# Fitting a nanobody to a Hyphomonas toxin

This site on a Hyphomonas toxin poses a mixed chemical problem. Its helices and strand interleave hydrophobic side chains with acids, amides and arginines, so a binder must cover greasy surface without stranding polar groups.

Target: MNIDFSREAEADIAAINRNGIRLFGVQQAQKYATEMAEAFRFIAEYPLASPVRNELDRPVRVRLFGSHVILYEIREEVALILRIRHGHEDWSAD

Starting nanobody: EVQLVESGGGVVQPGGSLRLSCVASRITFGRFFMAWYRQTPGNQRDWLATILRTGDSIYADSVKGRFTVSRDNAKNTVYLQMNSLRPEDTALYYCRDLLSPYWGQGTLVTVSS

In silico complex, binder last:
């Protein structure tokens, strides 16, 4: 399945990269970016594998990755990444 | 499928400059994570730089200050401007979409007097 990113998700990823560079340095930030890309490839390959959270009549799916939570939905044969949020706030439902 | 074509390699003297290009021939979504790597014979590919669709970029310490990654999203093209080239920069250079498992053929850069 093709994958794309909302403008909000793009900003989330850019902020994660900038924070990672500031806190852990460029090598660790690149490693995290590579692992994140692998999680996105998994979503593209297995878009139905992640659990649905249907709290607003939208089939928003949730995938844990590192210290973050990837929120996405399936639109017209595209996995659209909506947000990537920090997961320390009890986002434990997989 | 995603196909990426690297170009712009060649022979240059130490201290010289080259600009590499990476053109994606078919995209149904933006190339969100684009990266440059290089490889010498008998070694693994070394990461050089990553650029996001937003323009945000990061560089390996070995090239920071000498290399600049940029992109033109309208042309589906990513560039690597290489300045102050050294003989140790001699390698086969690859661009990669991190969301894809595929590698292109690369473009050869030779830095010698």
């Amino acid at each position: 399945m093709n994958i794309d990113f909302s403008r909000e998700a793009e900003a989330d990823i850019a902020a994660i990269n900038r924070n990672g560079i500031r806190l852990f340095g460029v090598q660790q930030a690149q490693k995290y970016a590579t692992e994140m890309a692998e999680a996105f490839r998994f979503i593209a390959e297995y878009p139905l594998a992640s659990p649905v959270r249907n709290e607003l009549d939208r089939p928003v799916r949730v995938r844990l990755f590192g210290s973050h939570v990837i929120l996405y939905e399936i639109r017209e044969e595209v996995a659209l990444i909506l947000r990537i949020r920090h997961g320390h706030e009890d986002w434990s439902a997989d | 499928e995603v196909q990426l074509v690297e170009s712009g390699g060649g022979v240059v003297q130490p201290g010289g400059s080259l600009r590499l290009s990476c053109v994606a021939s078919r995209i149904t979504f933006g190339r969100f994570f684009m990266a440059w790597y290089r490889q010498t014979p008998g070694n693994q590919r070394d990461w050089l730089a990553t650029i996001l669709r937003t323009g945000d970029s990061i560089y390996a310490d070995s090239v920071k200050g000498r290399f600049t990654v940029s992109r033109d999203n309208a042309k589906n093209t990513v560039y690597l401007q290489m300045n102050s080239l050294r003989p140790e920069d001699t390698a086969l250079y690859y661009c990669r979409d991190l969301l894809s498992p595929y590698w292109g053929q690369g473009t050869l850069v030779t830095v010698s007097s």

Numbering runs sequentially along each chain, not by an antibody scheme. All structures and binding effects here are predicted in silico, not measured.

Initially, the nanobody's F32, F33 and L99 cover target F5, I13, A37 and F40, while its R53 and D56 form salt bridges. Each round makes substitutions in the baseline, the best nanobody so far.

## I58K/L98Y

Q: What does I58K/L98Y do?

A: It is predicted to be neutral, and the baseline stays. The nanobody docks differently: CDR2 position 58 leaves target I21 and Q30 for R18, while CDR3 position 98 trades its backbone hydrogen bond to target R41 for packing on I13, A14 and N17. New contacts may offset lost ones.

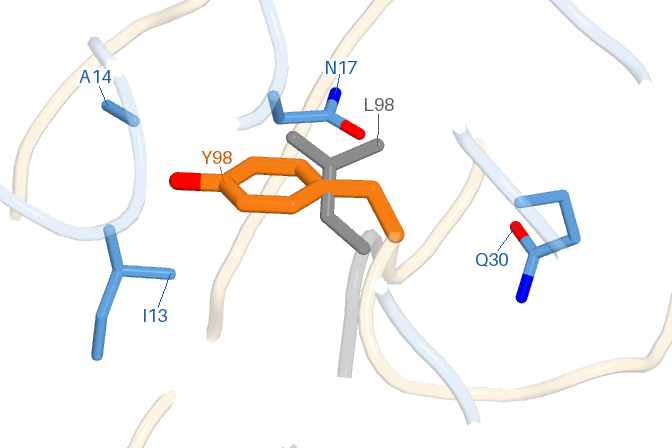
L98Y, with the binders superposed, near target I13, A14 and N17 (old side chain gray, new orange, target blue). In every panel, a dashed line is a polar contact in that particular model; only those that persist from model to model count as bonds in the text.

## F29V/F32L/L52K

Q: How does F29V/F32L/L52K fare?

A: Predicted affinity decreases sharply, and no reliable pose emerges. The CDR1 phenylalanines had covered target I3, D4, F5, E10 and I13, and CDR2's L52 lay against I13 and A14. Shrinking the first two while putting charge on a hydrophobic patch could undermine packing.

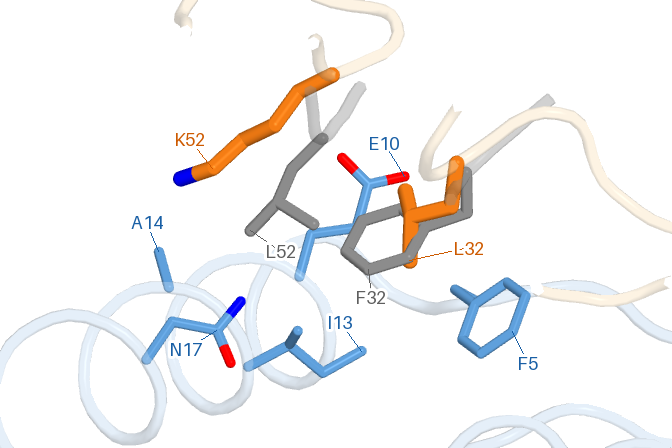
F32L and L52K near target F5, I13 and A14.

## L52V/L99I

Q: What about L52V/L99I?

A: Computed binding is essentially level, so neither is kept. The shorter V52 only grazes target I13 and N17. In CDR3, I99 retains target A37 and F40, exchanging F5 for R41. Binder F33 gains target M36, but binder D56 loses its salt bridge. Similar aliphatic side chains seem tolerable here.

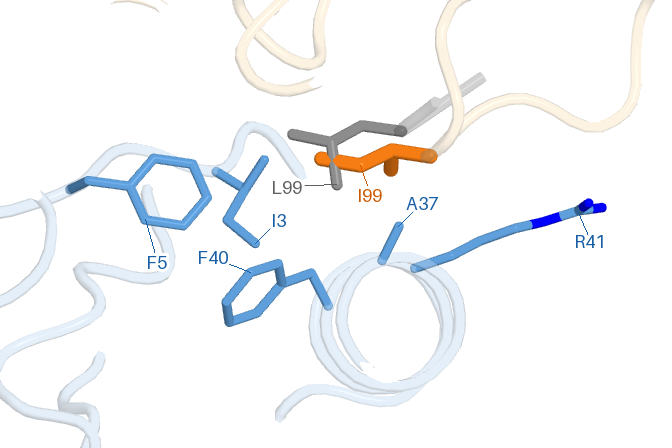
L99I near target F5, A37, F40 and R41.

## F32Y/L98F

Q: What follows from F32Y/L98F?

A: The pair underperforms badly in silico, with no dependable docking. Tyrosine adds a hydroxyl to the ring that met target F5, E10 and I13, and phenylalanine enlarges the residue whose backbone bonded to target R41. Either might crowd the interface.

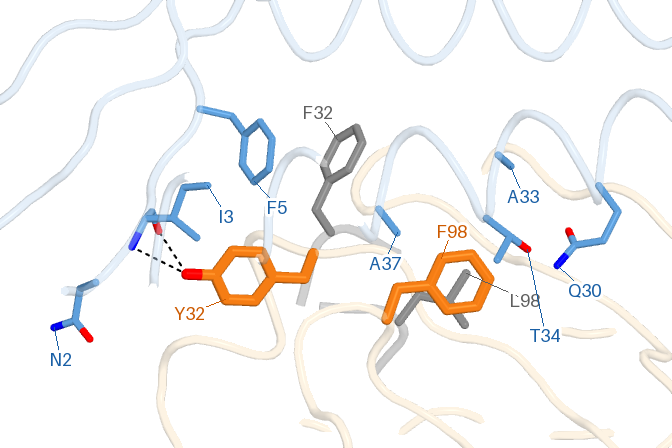
L98F and F32Y near target F5, T34 and A37.

## F33L/S100T

Q: How does F33L/S100T compare?

A: Computed binding goes down steeply. In CDR1, F33 spanned target I13, A37 and F40, whereas leucine holds no lasting contact. CDR3 position 100 skims target R41 before and after, so lost hydrophobic packing is the likelier cause.

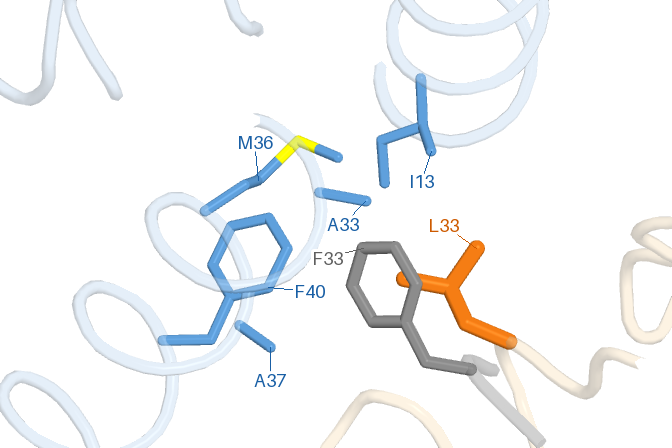
F33L near target I13, A37 and F40.

## R53W/D56K/L99F

Q: What happens with R53W/D56K/L99F?

A: It is predicted to be strongly deleterious, and the pose becomes uncertain. Tryptophan cannot reproduce R53's salt bridges to target D4 and E10. Lysine puts positive charge where D56 paired with target R18, and phenylalanine adds bulk where L99 met target F5, A37 and F40. Their individual effects are unresolved.

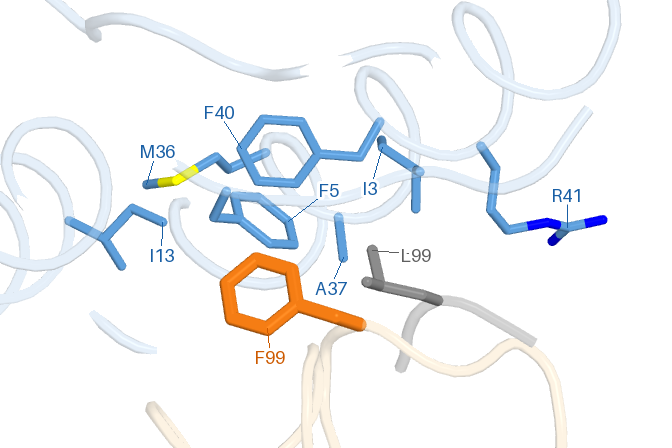
L99F near target F5, A37 and F40.

## Y59N/R96S/L98G

Q: Where does Y59N/R96S/L98G lead?

A: Predicted affinity decreases greatly. The pose shifts, with CDR2 position 59 still brushing target V26. Serine removes a CDR3 positive charge near target R41, but G98 loses the backbone bond to that arginine and merely grazes A37. A looser loop may outweigh any relief of repulsion.

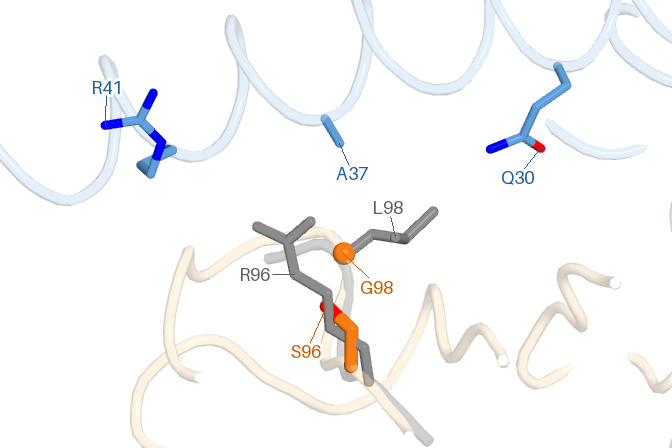
L98G and R96S near target A37 and R41.

## F29R/P101G

Q: What is the effect of F29R/P101G?

A: Predicted affinity increases, and both enter the baseline. R29 packs against target N2 and D4 instead of I3 and D4, a polar edge that plausibly suits arginine. CDR3's G101 now brushes target R41. Binder F33, W47 and D56 gain target A33, Q27 and A14, respectively, so the benefit may be distributed.

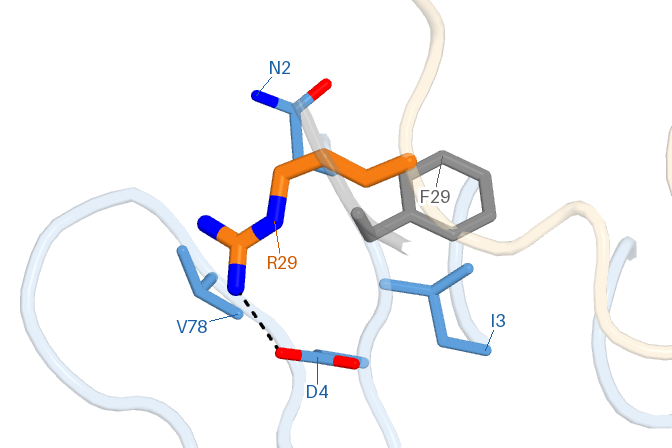
F29R near target N2, I3 and D4.

## Y59V/L99R

Q: How does Y59V/L99R perform?

A: Computed binding drops heavily, leaving no trustworthy pose. Y59 had only grazed target V26, but L99 lay against target A37 and F40 and bonded through its backbone to R41. Arginine there probably suits neither the hydrophobic patch nor the neighboring positive charge.

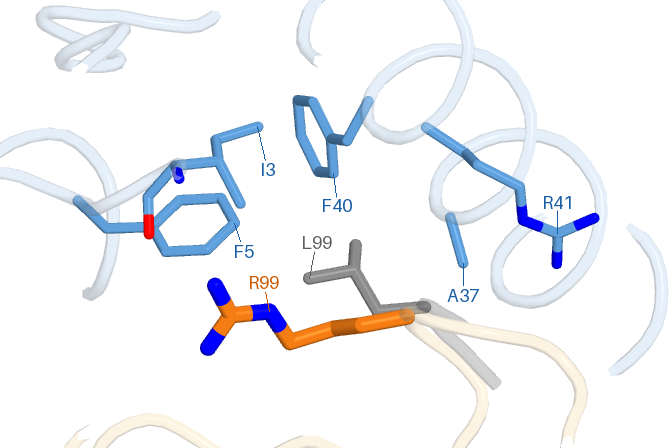
L99R, overlaid on the earlier pose, near target A37, F40 and R41.

## R53N/L98P

Q: What does R53N/L98P bring?

A: A large decrease in predicted affinity. The short, neutral N53 gives up the salt bridges to target D4 and E10, scarcely reaching the latter. P98 contacts target A37 but loses the bond to R41, perhaps because its ring constrains the backbone. Binder D56 also leaves target A14.

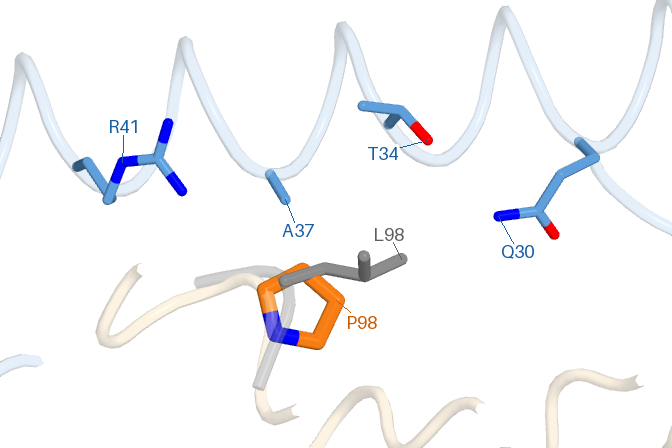
L98P near target A37 and R41.

## F33Y/L98Q

Q: And F33Y/L98Q?

A: This variant underperforms by a wide margin in silico. Q98 preserves the backbone bond to target R41. Y33, however, gives up packing against target I13, A33, A37 and F40, only skimming I13 and N17, and binder W47 and I58 shed contacts. A hydroxyl may fit this hydrophobic patch poorly.

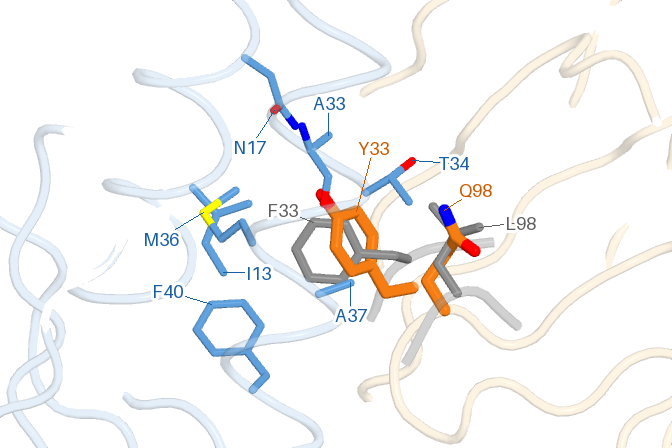
F33Y and L98Q near target I13, A37 and F40.

## F32S/T50V/I58N

Q: What comes of F32S/T50V/I58N?

A: Predicted affinity falls drastically, and no convincing complex forms. Serine removes the ring covering target F5, E10 and I13. Valine lacks the hydroxyl of CDR2's T50, which hydrogen-bonded to target Q30. Asparagine brings polarity to where I58 met target I21, V26 and A29. Any could contribute.

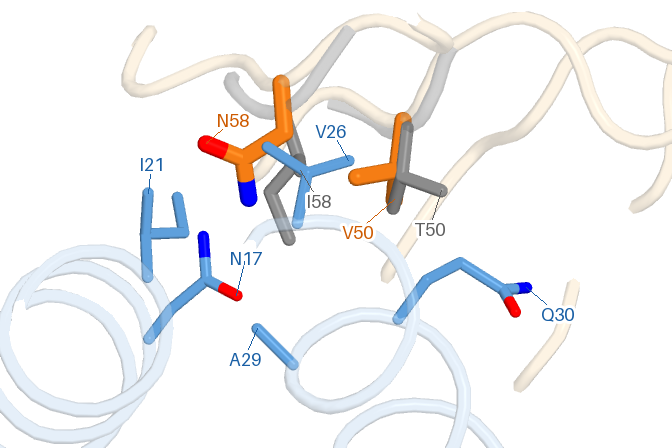
I58N and T50V near target I21, V26 and Q30.

## G30R/I58M

Q: How does G30R/I58M turn out?

A: The pair is predicted to be beneficial and is carried forward. M58 keeps target I21, V26 and A29 and trades N17 for Q30, suggesting that a flexible hydrophobic chain fits well. CDR1 position 30 goes from grazing target I3 and F5 to no persistent contact, and binder F33 loses target A37. The contacts do not clearly explain the gain.

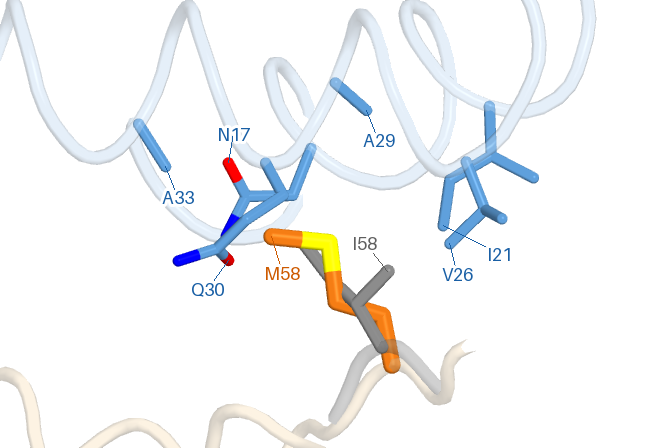
I58M near target I21, V26, A29 and Q30.

## L52G/T54V

Q: What changes with L52G/T54V?

A: Computed binding goes down. Glycine abandons leucine's packing on target I13 and A14, a plausible cost, while CDR2 position 54 keeps target E10. Binder R30 takes over the salt bridge to target D4 from binder R53, but the D56 bridge to target R18 and L99's contact with target F5 disappear.

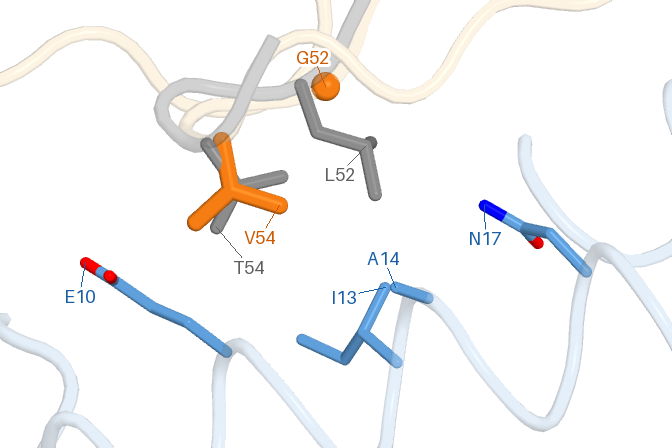
T54V and L52G near target E10, I13 and A14.

## F33M/R53M/D56E

Q: What does F33M/R53M/D56E produce?

A: It outperforms the baseline in silico and replaces it. M53 exchanges salt bridges to target D4 and E10 for packing against F5, E10 and I13. That may compensate for M33, which only brushes target I13 and A33 where phenylalanine covered F5, I13 and F40. The longer E56 keeps the bridge to target R18 and also packs against it, while binder R31 gains target E10. No substitution can be credited alone.

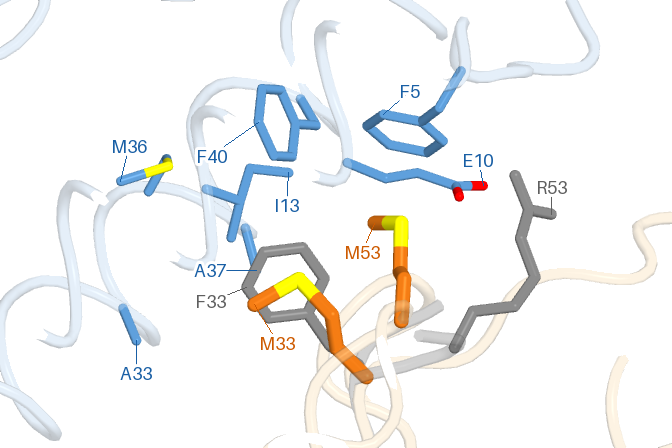
R53M and F33M near target F5, E10, I13 and F40.

## T50V/L52V/L98V

Q: How does T50V/L52V/L98V do?

A: The trio is predicted to be severely deleterious, with no credible pose. It removes the hydroxyl bonding to target Q30, shortens the leucine on target A14 and N17, and adds branching beside the backbone that bonded to target R41. L52V appeared in a neutral pair earlier, casting more suspicion on the other two.

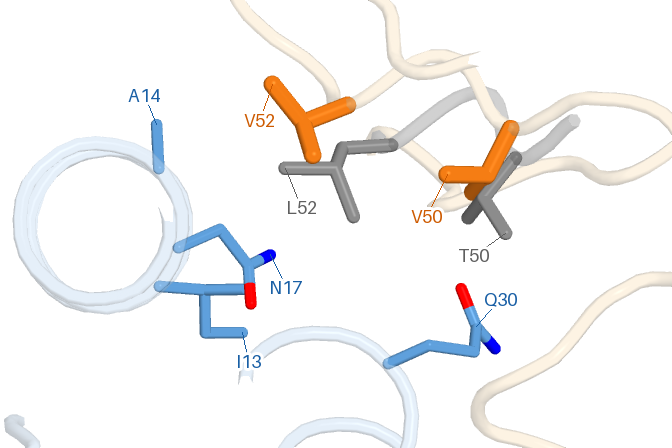
L52V and T50V near target A14, N17 and Q30.

## T28Q/M33Y/S100E

Q: What results from T28Q/M33Y/S100E?

A: Predicted affinity decreases. CDR1 position 28 loses its faint contact with target N2, and E100 skims target R41 without forming a salt bridge. Y33 touches target I13, N17, A33 and A37 only lightly, while binder M53 loses I13, possibly displaced by the ring.

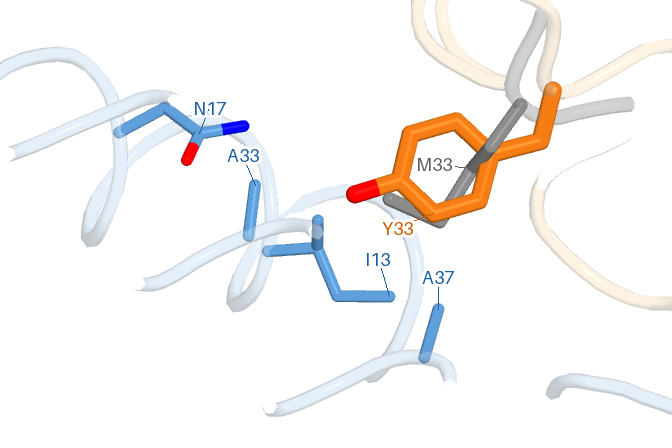
M33Y near target I13, N17, A33 and A37.

## R31N/T54S

Q: What does R31N/T54S yield?

A: Computed binding hardly moves, and the baseline stands. In CDR1, N31 swaps a salt bridge to target E10 for a hydrogen bond, contacts F5 and removes a like charge near R7. S54 loses packing on target E10 and just grazes A14. Binder L99 and S100 gain backbone bonds to target R41, so gains and losses may cancel.

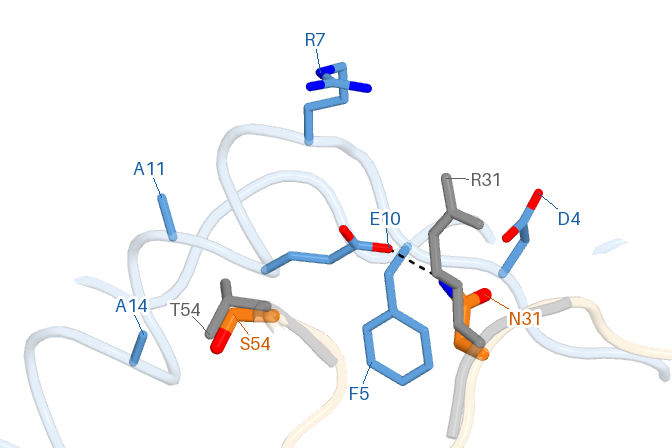
R31N and T54S near target R7, E10 and A14.

## What this target wants

The best design carries F29R/G30R/F33M/R53M/D56E/I58M/P101G. It far outperforms the starting nanobody in silico, with a confidently modelled interface.

Its sequence: EVQLVESGGGVVQPGGSLRLSCVASRITRRRFMMAWYRQTPGNQRDWLATILMTGESMYADSVKGRFTVSRDNAKNTVYLQMNSLRPEDTALYYCRDLLSGYWGQGTLVTVSS

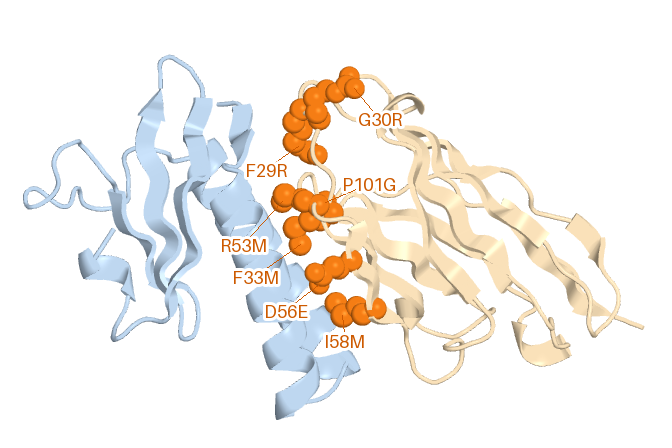
The final complex, with target pale blue, binder pale orange and substituted side chains as orange spheres.

The predictions favor flexible or aliphatic hydrophobic side chains: binder M53 on target F5 and I13, M58 on I21, V26 and A29, L52 on A14 and N17, and L99 on F5 and F40. Framework W47 covers target V26, Q27 and Q30.

They also favor matched polar partners: the binder's T50 hydroxyl for target Q30, an acid at 56 for R18, a hydrogen-bond donor at 31 for E10, and the L98 backbone for R41.

Changes to avoid include tyrosine or leucine at binder position 33, valine at 50, glycine or lysine at 52, lysine at 56, and arginine or phenylalanine at 99. Every variant replacing binder F32, and most replacing L98, fares poorly in silico. Because substitutions always come in groups, these position-level preferences remain inferences.